The target was the thiamine biosynthesis protein ThiS from an unclassified Elusimicrobiota organism, possibly one domain of it: MKVKIILNGKPDEASERTTLSDLLAEKKIEVKKIACELNGTIVRRADYLKTQIKDGDQIEILQMIGGG

The starting binder was an antibody Fv: VH: QVQLVQSGAEVKKPGSSVKVSCKASGGNVIILALSWVRQAPGQGLEWMGGINFLEETINYAQKFQGRVTITADESTSTAYMELSSLRSEDTAVYYCARIEFVRRGKILYMTGAMDIWGQGTTVTVSS VL: QSALTQPASVSASPGQSITISCTGTSSDIGKHYSVSWYQQHPGKAPKLLIFDDSKRPSGVSHRFSGSKSGNTASLTISGLQAEDEADYYCSSMTSNGKFVFGTGTKVTVL

This is the structural model for those sequences.
């Protein structure tokens, strides 16, 4: 079963019960230098494993700038 | 809207430890990073360390390396700073402060600014 | 990492302008790291006045302005008012993803 999402402004899909962590791994996205915005809210990296992707979710992958 | 509420004043003996809490409340804004800053009586602000929840990193000022431990309990939206081996010169007000992040297009930018401060926690170390 | 250098005190009469310097090194301000400025009244937590060298948060008076050149940042307070009497601190990030504060400046309104 697939759910429909918007990833970086483009239609995409994921398997039912896919987490944000699973989605990033499937897309081969290196998590160390990015942030995820889910439906307008930044998701902490610690929450990726427990964040279920739902039908209609809007996900933006952002580049992180700043730090030391 | 977002507030940082710290634990109450403490009186400690030299050689002991203190653990100060900083709880975020109000609003729907996720806190992405916090700093700990202290101020001894009549003295300036001194950065002690900070935690970045987004990168999952903790940094300490060299002066406090080995004596300070920063932790967090995300289920209660509470961060902690523990300072060990207390001395009289550790008498100070201890602050937690939120580090500001802004989004600019596809970039999430850490501004380096501490835009929300806790009320401060007075720690007195008496010999 | 040494504290950023600020003058210990500055004073002026109401309505005048003052400038507070904040001098660092090539390891902090000189590496083009952003500078922030904070105001602190006695017994109160610091309040952010300036971030990103020159930007004001919402609700901060246009009387406060910031600038930066080389290893030195400056905070200017124009139209000095009694309520501006406070301590002022600059801060910068360093090369290690760490922060440093300035030594602080006491502003006295005569």
């Amino acid at each position: 079963m697939k759910v429909k999402i918007i990833l970086n402004g483009k239609p995409d899909e994921a398997s039912e019960r896919t987490t944000l962590s699973d989605l990033l791994a499937e897309k081969k996205i290196e998590v160390k230098k990015i942030a995820c915005e889910l439906n307008g809210t930044i998701v902490r990296r610690a929450d990726y494993l427990k964040t279920q992707i739902k039908d209609g979710d809007q996900i933006e992958i952002l580049q992180m700038i700043g730090g030391g | 809207q977002v507030q940082l509420v710290q634990s109450g004043a403490e009186v400690k003996k030299p050689g002991s430890s203190v653990k100060v809490s900083c709880k975020a409340s109000g609003g729907n804004v996720i806190i992405l990073a916090l700093s700990w800053v202290r101020q001894a009586p009549g003295q300036g602000l001194e950065w002690m360390g900070g935690i970045n929840f987004l990168e999952e990193t903790i940094n300490y000022a060299q002066k406090f390396q080995g004596r300070v431990t920063i932790t967090a309990d995300e289920s209660t939206s509470t961060a902690y700073m523990e300072l060990s081996s207390l001395r009289s010169e550790d008498t100070a007000v201890y602050y937690c402060a939120r580090i500001e992040f802004v989004r600019r297009g596809k970039i999430l930018y850490m501004t380096g600014a501490m835009d929300i401060w806790g009320q401060g926690t007075t720690v007195t170390v008496s010999s | 990492q040494s504290a950023l250098t600020q003058p210990a005190s500055v004073s002026a009469s109401p309505g005048q302008s003052i400038t507070i310097s904040c001098t660092g090194t090539s390891s902090d301000i000189g590496k083009h790291y952003s500078v922030s400025w904070y105001q602190q009244h006695p017994g109160k937590a610091p309040k952010l006045l300036i971030f990103d060298d020159s930007k004001r948060p919402s609700g901060v008076s246009h009387r406060f302005s910031g600038s930066k050149s080389g290893n030195t940042a400056s905070l200017t307070i124009s139209g000095l008012q009694a309520e501006d009497e406070a301590d002022y601190y600059c801060s910068s990030m360093t090369s290690n993803g760490k922060f440093v504060f300035g030594t602080g400046t006491k502003v006295t309104v005569l």

The site spanned the target's strand and tail from Glu60 to Gly67, plus a neighboring patch around Ile42, Arg44 and Arg45. Binder residues carry H: (heavy) or L: (light), numbered sequentially along each chain; target residues have no prefix. All structures and binding outcomes here were computed, not measured.

Mutant 1, H: isoleucine 30 to threonine, leucine 32 to isoleucine, leucine 54 to glutamate and methionine 110 to glutamine — predicted effect: unfavorable for binding. No reliable placement emerged, so new contacts could not be read. H:Leu54 had rested against Ala35 and Met64, a greasy patch that probably suited a charge poorly.

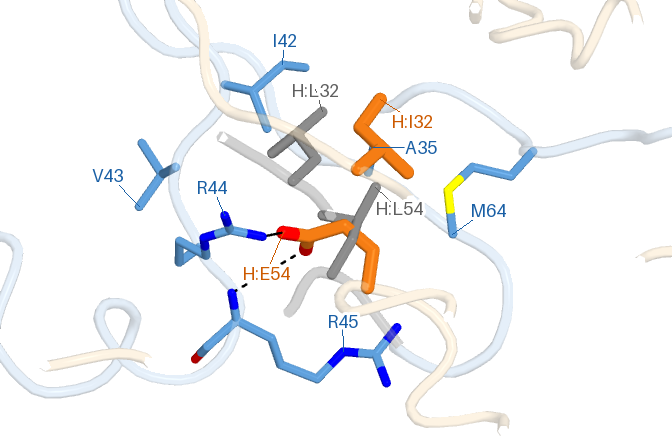
H: leucine 54 to glutamate and leucine 32 to isoleucine, with Ala35, Ile42, Arg45 and Met64; old side chains are gray, new ones orange and target residues blue. Only one of the repeated predictions is pictured each time, with dashes for its possible hydrogen bonds; the discussion ignores those that don't recur across predictions.

Following H: isoleucine 31 to glutamine, phenylalanine 53 to glutamine and glutamate 56 to methionine, predicted binding was reduced. H:Gln31 lost the backbone hydrogen bond to Arg44, and H:Gln53 only grazed Arg45 where the ring had lain against Arg44. H:Met56 still touched Arg45. A new hydrogen bond from framework H:Glu74 to Arg44 apparently did not compensate.

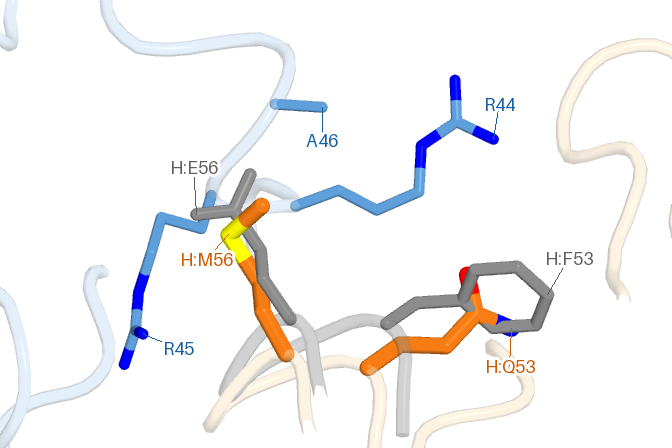
H: glutamate 56 to methionine and phenylalanine 53 to glutamine, with Arg44, Arg45 and Ala46.

With H: isoleucine 30 to phenylalanine and leucine 108 to proline, modelled affinity was far lower than that of the starting design, and the complex was unresolved. H:Leu108, in CDR-H3, had touched Ile42 and Leu62 while pairing its backbone with Gln63 and Ile65. Proline lacks an amide hydrogen and could have broken that pairing, although the bulkier H:Phe30 may also have contributed.

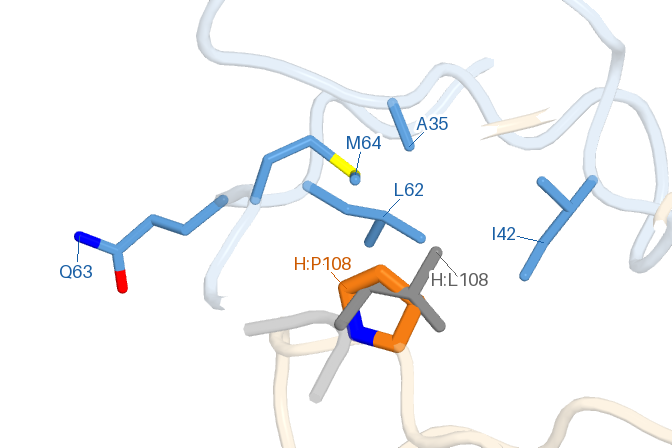
H: leucine 108 to proline, with Ile42, Leu62, Gln63 and Met64.

Mutant 4, H: phenylalanine 53 to tyrosine and glutamate 55 to tyrosine — predicted effect: favorable for binding. In CDR-H2, H:Tyr53 kept the contact with Arg44. H:Glu55 had touched only Met64, whereas H:Tyr55 also covered Gly67 and Gly68 and hydrogen-bonded to the Gly66 backbone. Glycines leave their backbone exposed, which plausibly suited a flat ring with a hydroxyl. Both mutations were kept.

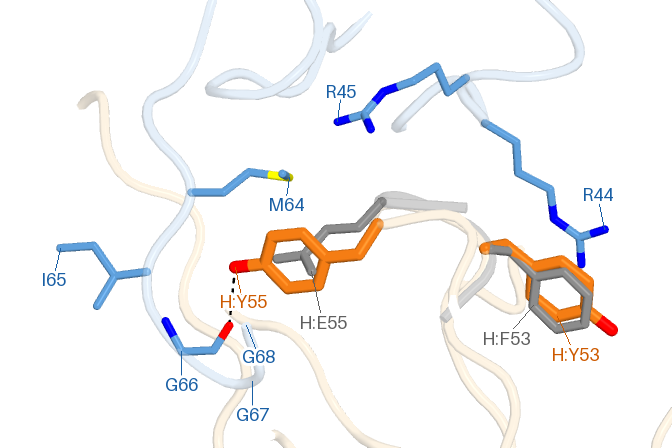
H: glutamate 55 to tyrosine and phenylalanine 53 to tyrosine, with Arg44 and Met64 through Gly68.

Following H: tyrosine 53 to histidine and tyrosine 109 to histidine, computed binding was essentially unaltered. The smaller rings still met Arg44 and Ile65, respectively, suggesting that neither contact required tyrosine. Mutant 4 remained the best design so far.

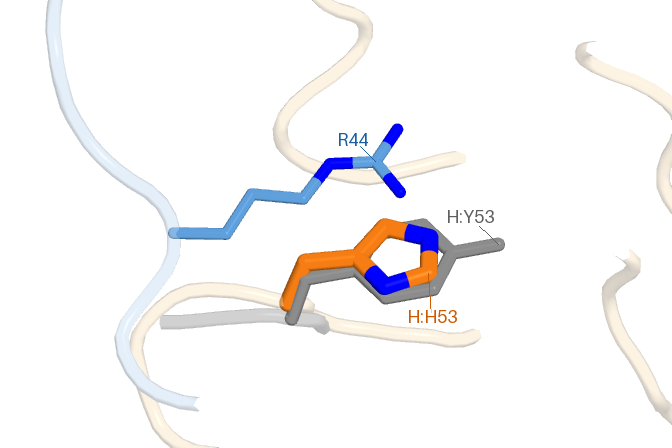
H: tyrosine 53 to histidine, with Arg44.

The variant with H: leucine 54 to isoleucine, lysine 106 to arginine, tyrosine 109 to lysine and methionine 110 to aspartate had higher predicted affinity than the best design so far. H:Arg106 retained the Glu60 salt bridge and Gln63 backbone pairing, and also reached Leu62 and Asn8, hydrogen-bonding to the latter's backbone, as a longer, branched cation can. H:Ile54 regained contact with Ala35, while H:Lys109 and H:Asp110 preserved their predecessors' contacts. H:Phe101 and H:Leu108 closed onto Met64, though H:Arg103 lost its bridge to Glu60. All four mutations were carried forward, their separate contributions unknown.

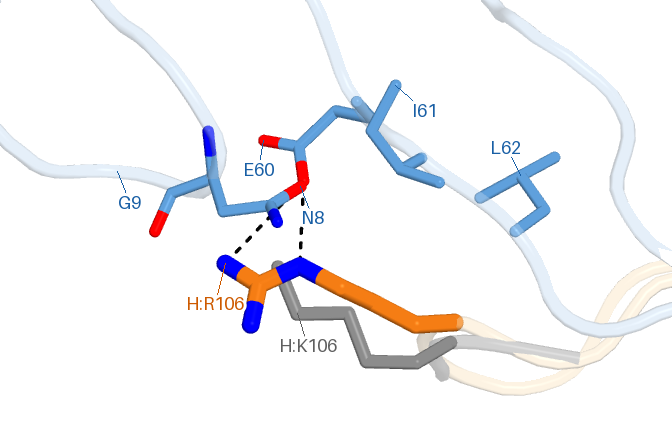
H: lysine 106 to arginine, with Asn8, Glu60 and Leu62.

Mutant 7, H: isoleucine 30 to leucine, isoleucine 31 to valine, tyrosine 55 to lysine and arginine 106 to serine — predicted effect: unfavorable for binding. H:Lys55 lost Gly67 and the bond to Gly66. H:Ser106 kept only its backbone pairing, presumably being too short for Asn8, Glu60 and Leu62. H:Leu30 moved from Arg44 to Ile42, while H:Val31 still bonded to Arg44.

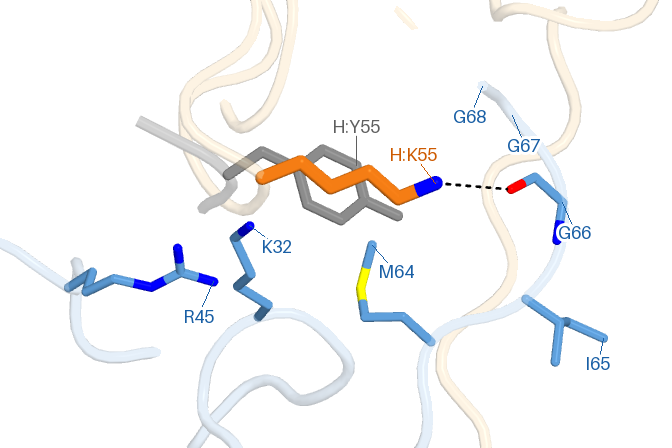
H: tyrosine 55 to lysine, with Met64 through Gly68.

Following H: tyrosine 55 to phenylalanine and aspartate 110 to threonine, modelled binding was reduced. Without a hydroxyl, H:Phe55 lost the Gly66 bond and left the glycines for Lys32 and Lys33, staying against Met64. This suggested that the hydroxyl had anchored the ring. However, H:Thr110 also lost Gly67, and contacts with Ile42 and Arg45 lapsed elsewhere.

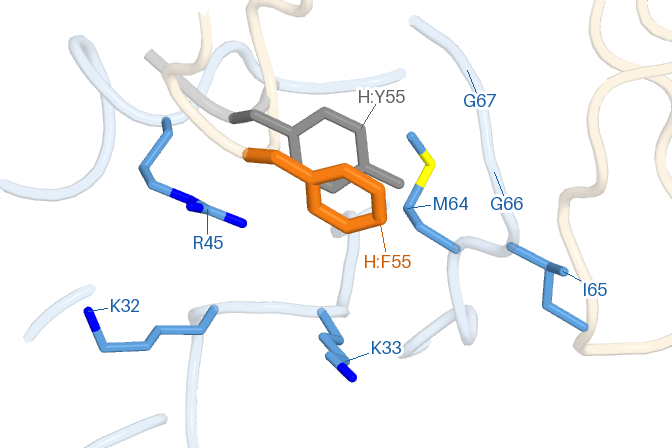
H: tyrosine 55 to phenylalanine, with Lys32, Lys33, Met64, Gly66 and Gly67.

Seemingly, the variant with H: arginine 103 to lysine and L: methionine 93 to aspartate had higher computed affinity than the best design so far. H:Lys103 preserved the Glu37 salt bridge and Leu62 contact, and lay more closely along Glu37. L:Asp93 gave up methionine's hold on Gly67. These small changes did not clearly explain the gain. Both mutations were kept.

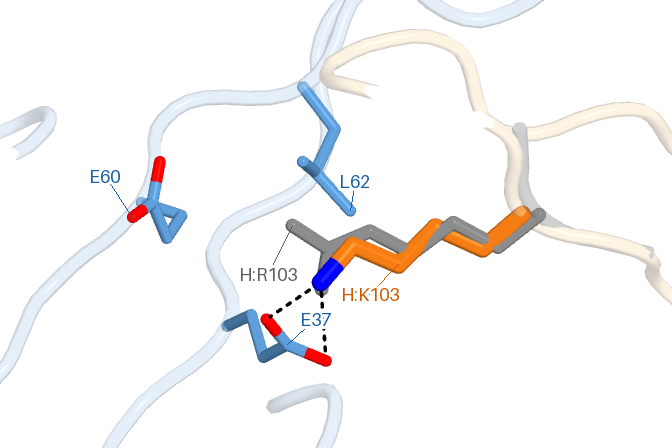
H: arginine 103 to lysine, with Glu37, Glu60 and Leu62.

Mutant 10, H: isoleucine 54 to tyrosine, arginine 106 to glutamine and leucine 108 to valine — predicted effect: strongly unfavorable for binding. The binder could not be placed with any certainty. Tyrosine may have crowded Ala35 and Met64, glutamine removed the charge facing Glu60, and valine may have fallen short of Ile42, Leu62 and Met64.

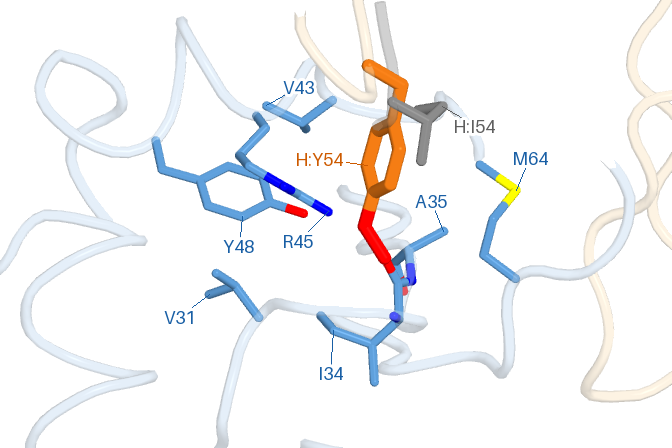
H: isoleucine 54 to tyrosine, with Ala35, Arg45 and Met64.

Following H: tyrosine 55 to lysine, isoleucine 107 to proline and aspartate 110 to leucine, predicted binding was sharply reduced. H:Lys55 again lacked the Gly66 bond, and H:Pro107 lost Ile65. H:Leu110 left the glycines for Ile42, Leu62 and Met64, pairing with Gln63 and Ile65. These had been H:Leu108's partners, so CDR-H3 had probably slipped along the target strand.

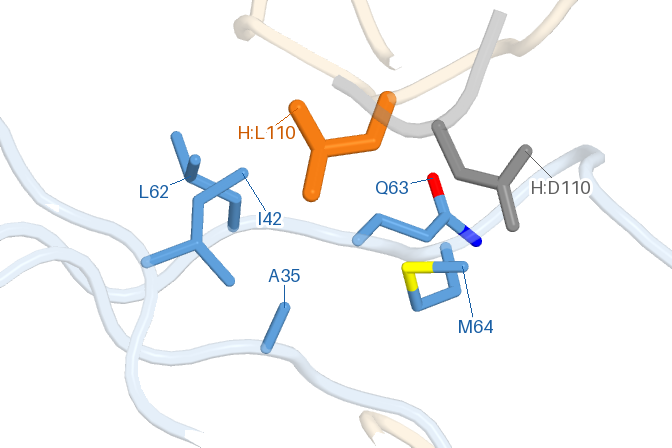
H: aspartate 110 to leucine, with the old binder laid onto the new pose beside Ile42, Leu62, Gln63 and Met64.

With H: leucine 32 to isoleucine, tyrosine 53 to glutamate and aspartate 110 to glycine, expected affinity was lower than that of the best design so far. H:Ile32 left Ile42, and H:Gly110 kept its Ile65 backbone bond but lost Gly66 and Gly67. H:Glu53 abandoned Arg44 despite the complementary charge and merely brushed Arg45, suggesting that a ring's flat face served better there.

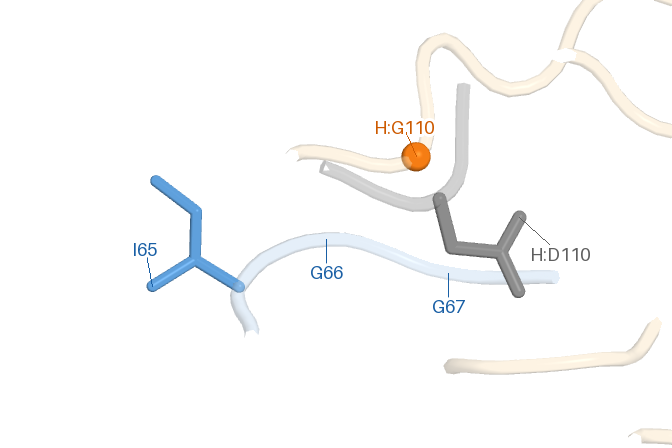
H: aspartate 110 to glycine, with Ile65, Gly66 and Gly67.

Mutant 13, H: valine 29 to glycine and isoleucine 30 to proline, with L: phenylalanine 99 to threonine — predicted effect: favorable for binding. In CDR-H1, H:Gly29 came just within reach of Thr41 and H:Pro30 retained Arg44. L:Thr99, like the phenylalanine, made no lasting target contact. H:Tyr53 gained a backbone pairing with Arg45, perhaps because a reshaped CDR-H1 let the neighboring loop settle. All three mutations were carried forward.

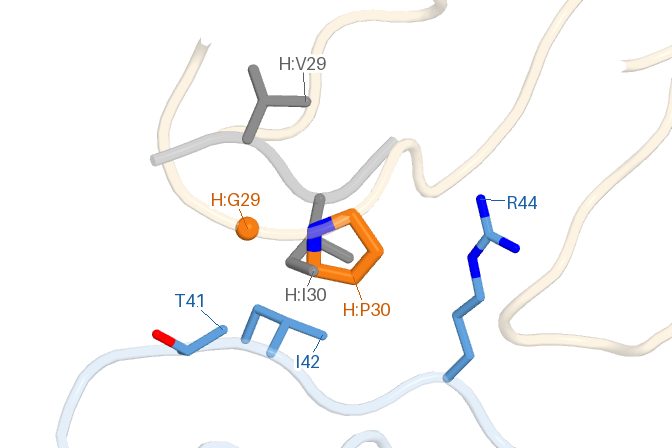
H: isoleucine 30 to proline and valine 29 to glycine, with Thr41, Ile42 and Arg44.

Following H: glycine 29 to phenylalanine, tyrosine 55 to leucine and arginine 106 to leucine, with L: aspartate 93 to threonine, computed binding was greatly reduced. H:Leu55 held only Met64. H:Leu106 still touched Asn8, Glu60 and Leu62 but lost the polar side-chain bonds, although H:Lys103 picked up a bridge to Glu60. H:Phe29 found no stable partner, and the H:Pro30 contact and H:Tyr53 backbone pairing disappeared. L:Thr93 changed little.

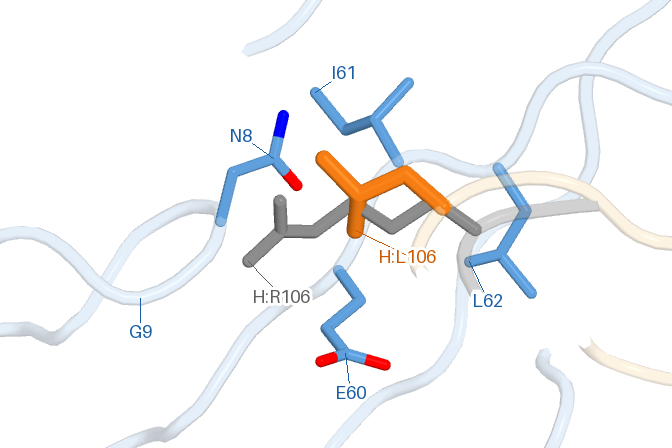
H: arginine 106 to leucine, with Asn8, Glu60 and Leu62.

The variant with H: tyrosine 53 to tryptophan and isoleucine 107 to histidine had about the same predicted affinity as the best design so far. H:Trp53 stayed against Arg44 but lost the Arg45 pairing, while H:His107 added Gln63 to its Ile65 contact. H:Lys103 gained Glu60 and H:Arg106 lost Leu62. Gains and losses apparently balanced, and neither mutation was kept.

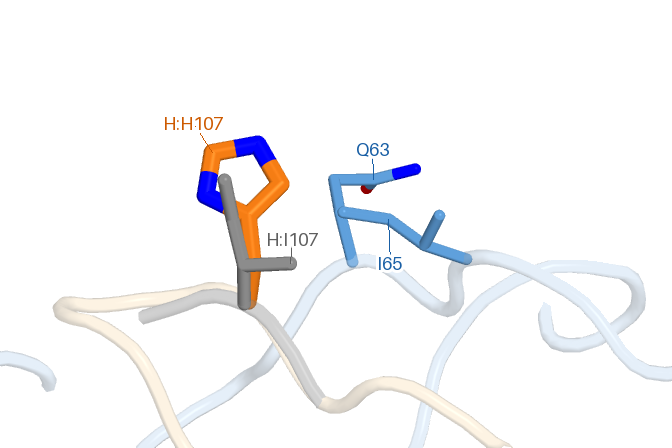
H: isoleucine 107 to histidine, with Gln63 and Ile65.

Mutant 16, H: leucine 32 to tryptophan and arginine 106 to glutamine — predicted effect: strongly unfavorable for binding. H:Gln106 replaced the Glu60 salt bridge with a hydrogen bond and lost Leu62 and the Asn8 backbone bond. H:Trp32 still touched Ile42, but its bulk may have displaced its neighbors, since H:Pro30 and H:Ile31 lost Arg44 and H:Tyr53 lost Arg45. New bonds to Ala46 and Gly67 were apparently insufficient.

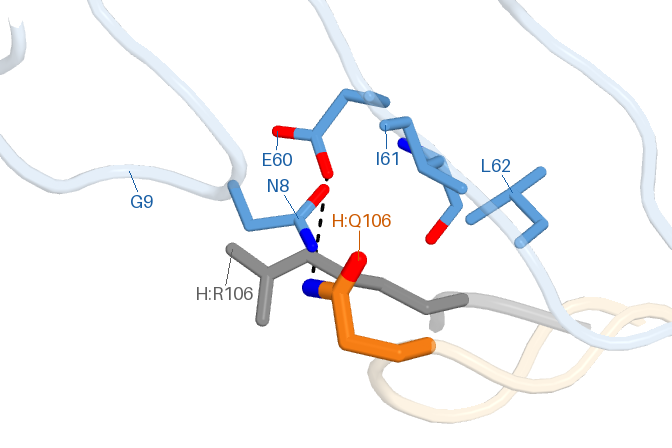
H: arginine 106 to glutamine, with Asn8, Glu60 and Leu62.

The best design overall was mutant 13, which included the mutations from mutants 4, 6 and 9. It had a confidently modelled interface and was predicted to bind far better than the start: VH: QVQLVQSGAEVKKPGSSVKVSCKASGGNGPILALSWVRQAPGQGLEWMGGINYIYETINYAQKFQGRVTITADESTSTAYMELSSLRSEDTAVYYCARIEFVKRGRILKDTGAMDIWGQGTTVTVSS VL: QSALTQPASVSASPGQSITISCTGTSSDIGKHYSVSWYQQHPGKAPKLLIFDDSKRPSGVSHRFSGSKSGNTASLTISGLQAEDEADYYCSSDTSNGKTVFGTGTKVTVL

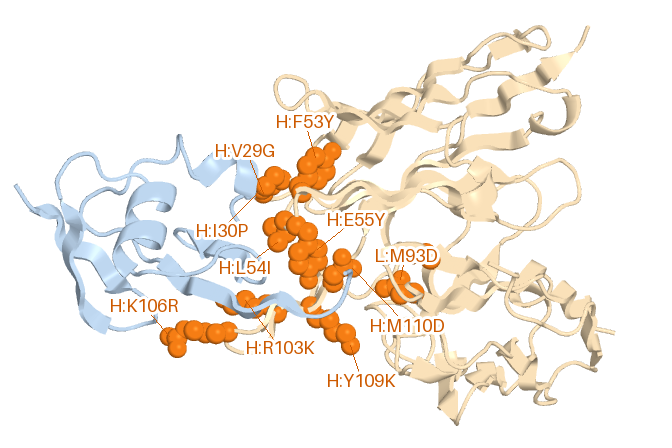
The whole final complex, with the target pale blue, the binder pale orange and side chains that differ from the start as orange spheres.

The predictions favored a CDR-H3 whose backbone paired with Gln63 and Ile65 through H:106, H:108 and H:110. They favored medium-sized aliphatic residues against the hydrophobic patch of Ala35, Ile42, Leu62 and Met64, namely H:Leu32, H:Ile54 and H:Leu108. The acidic Glu37 and Glu60 were best met by the long cations H:Lys103 and H:Arg106. The glycine tail suited H:Tyr55, with both ring and hydroxyl, alongside H:Asp110. Arg44 suited an aromatic ring of almost any size at H:53, supported by H:Gly29, H:Pro30 and H:Ile31. H:107 and H:109 tolerated some polar replacements.

The predictions disfavored proline at H:107 or H:108, neutral residues at H:106, charge or bulk at H:54, tryptophan at H:32, and losing either the ring at H:53 or the tyrosine at H:55. Because mutations were always tested in groups, these preferences remained inferences, firmest at H:53, H:55 and H:106, where several mutants agreed.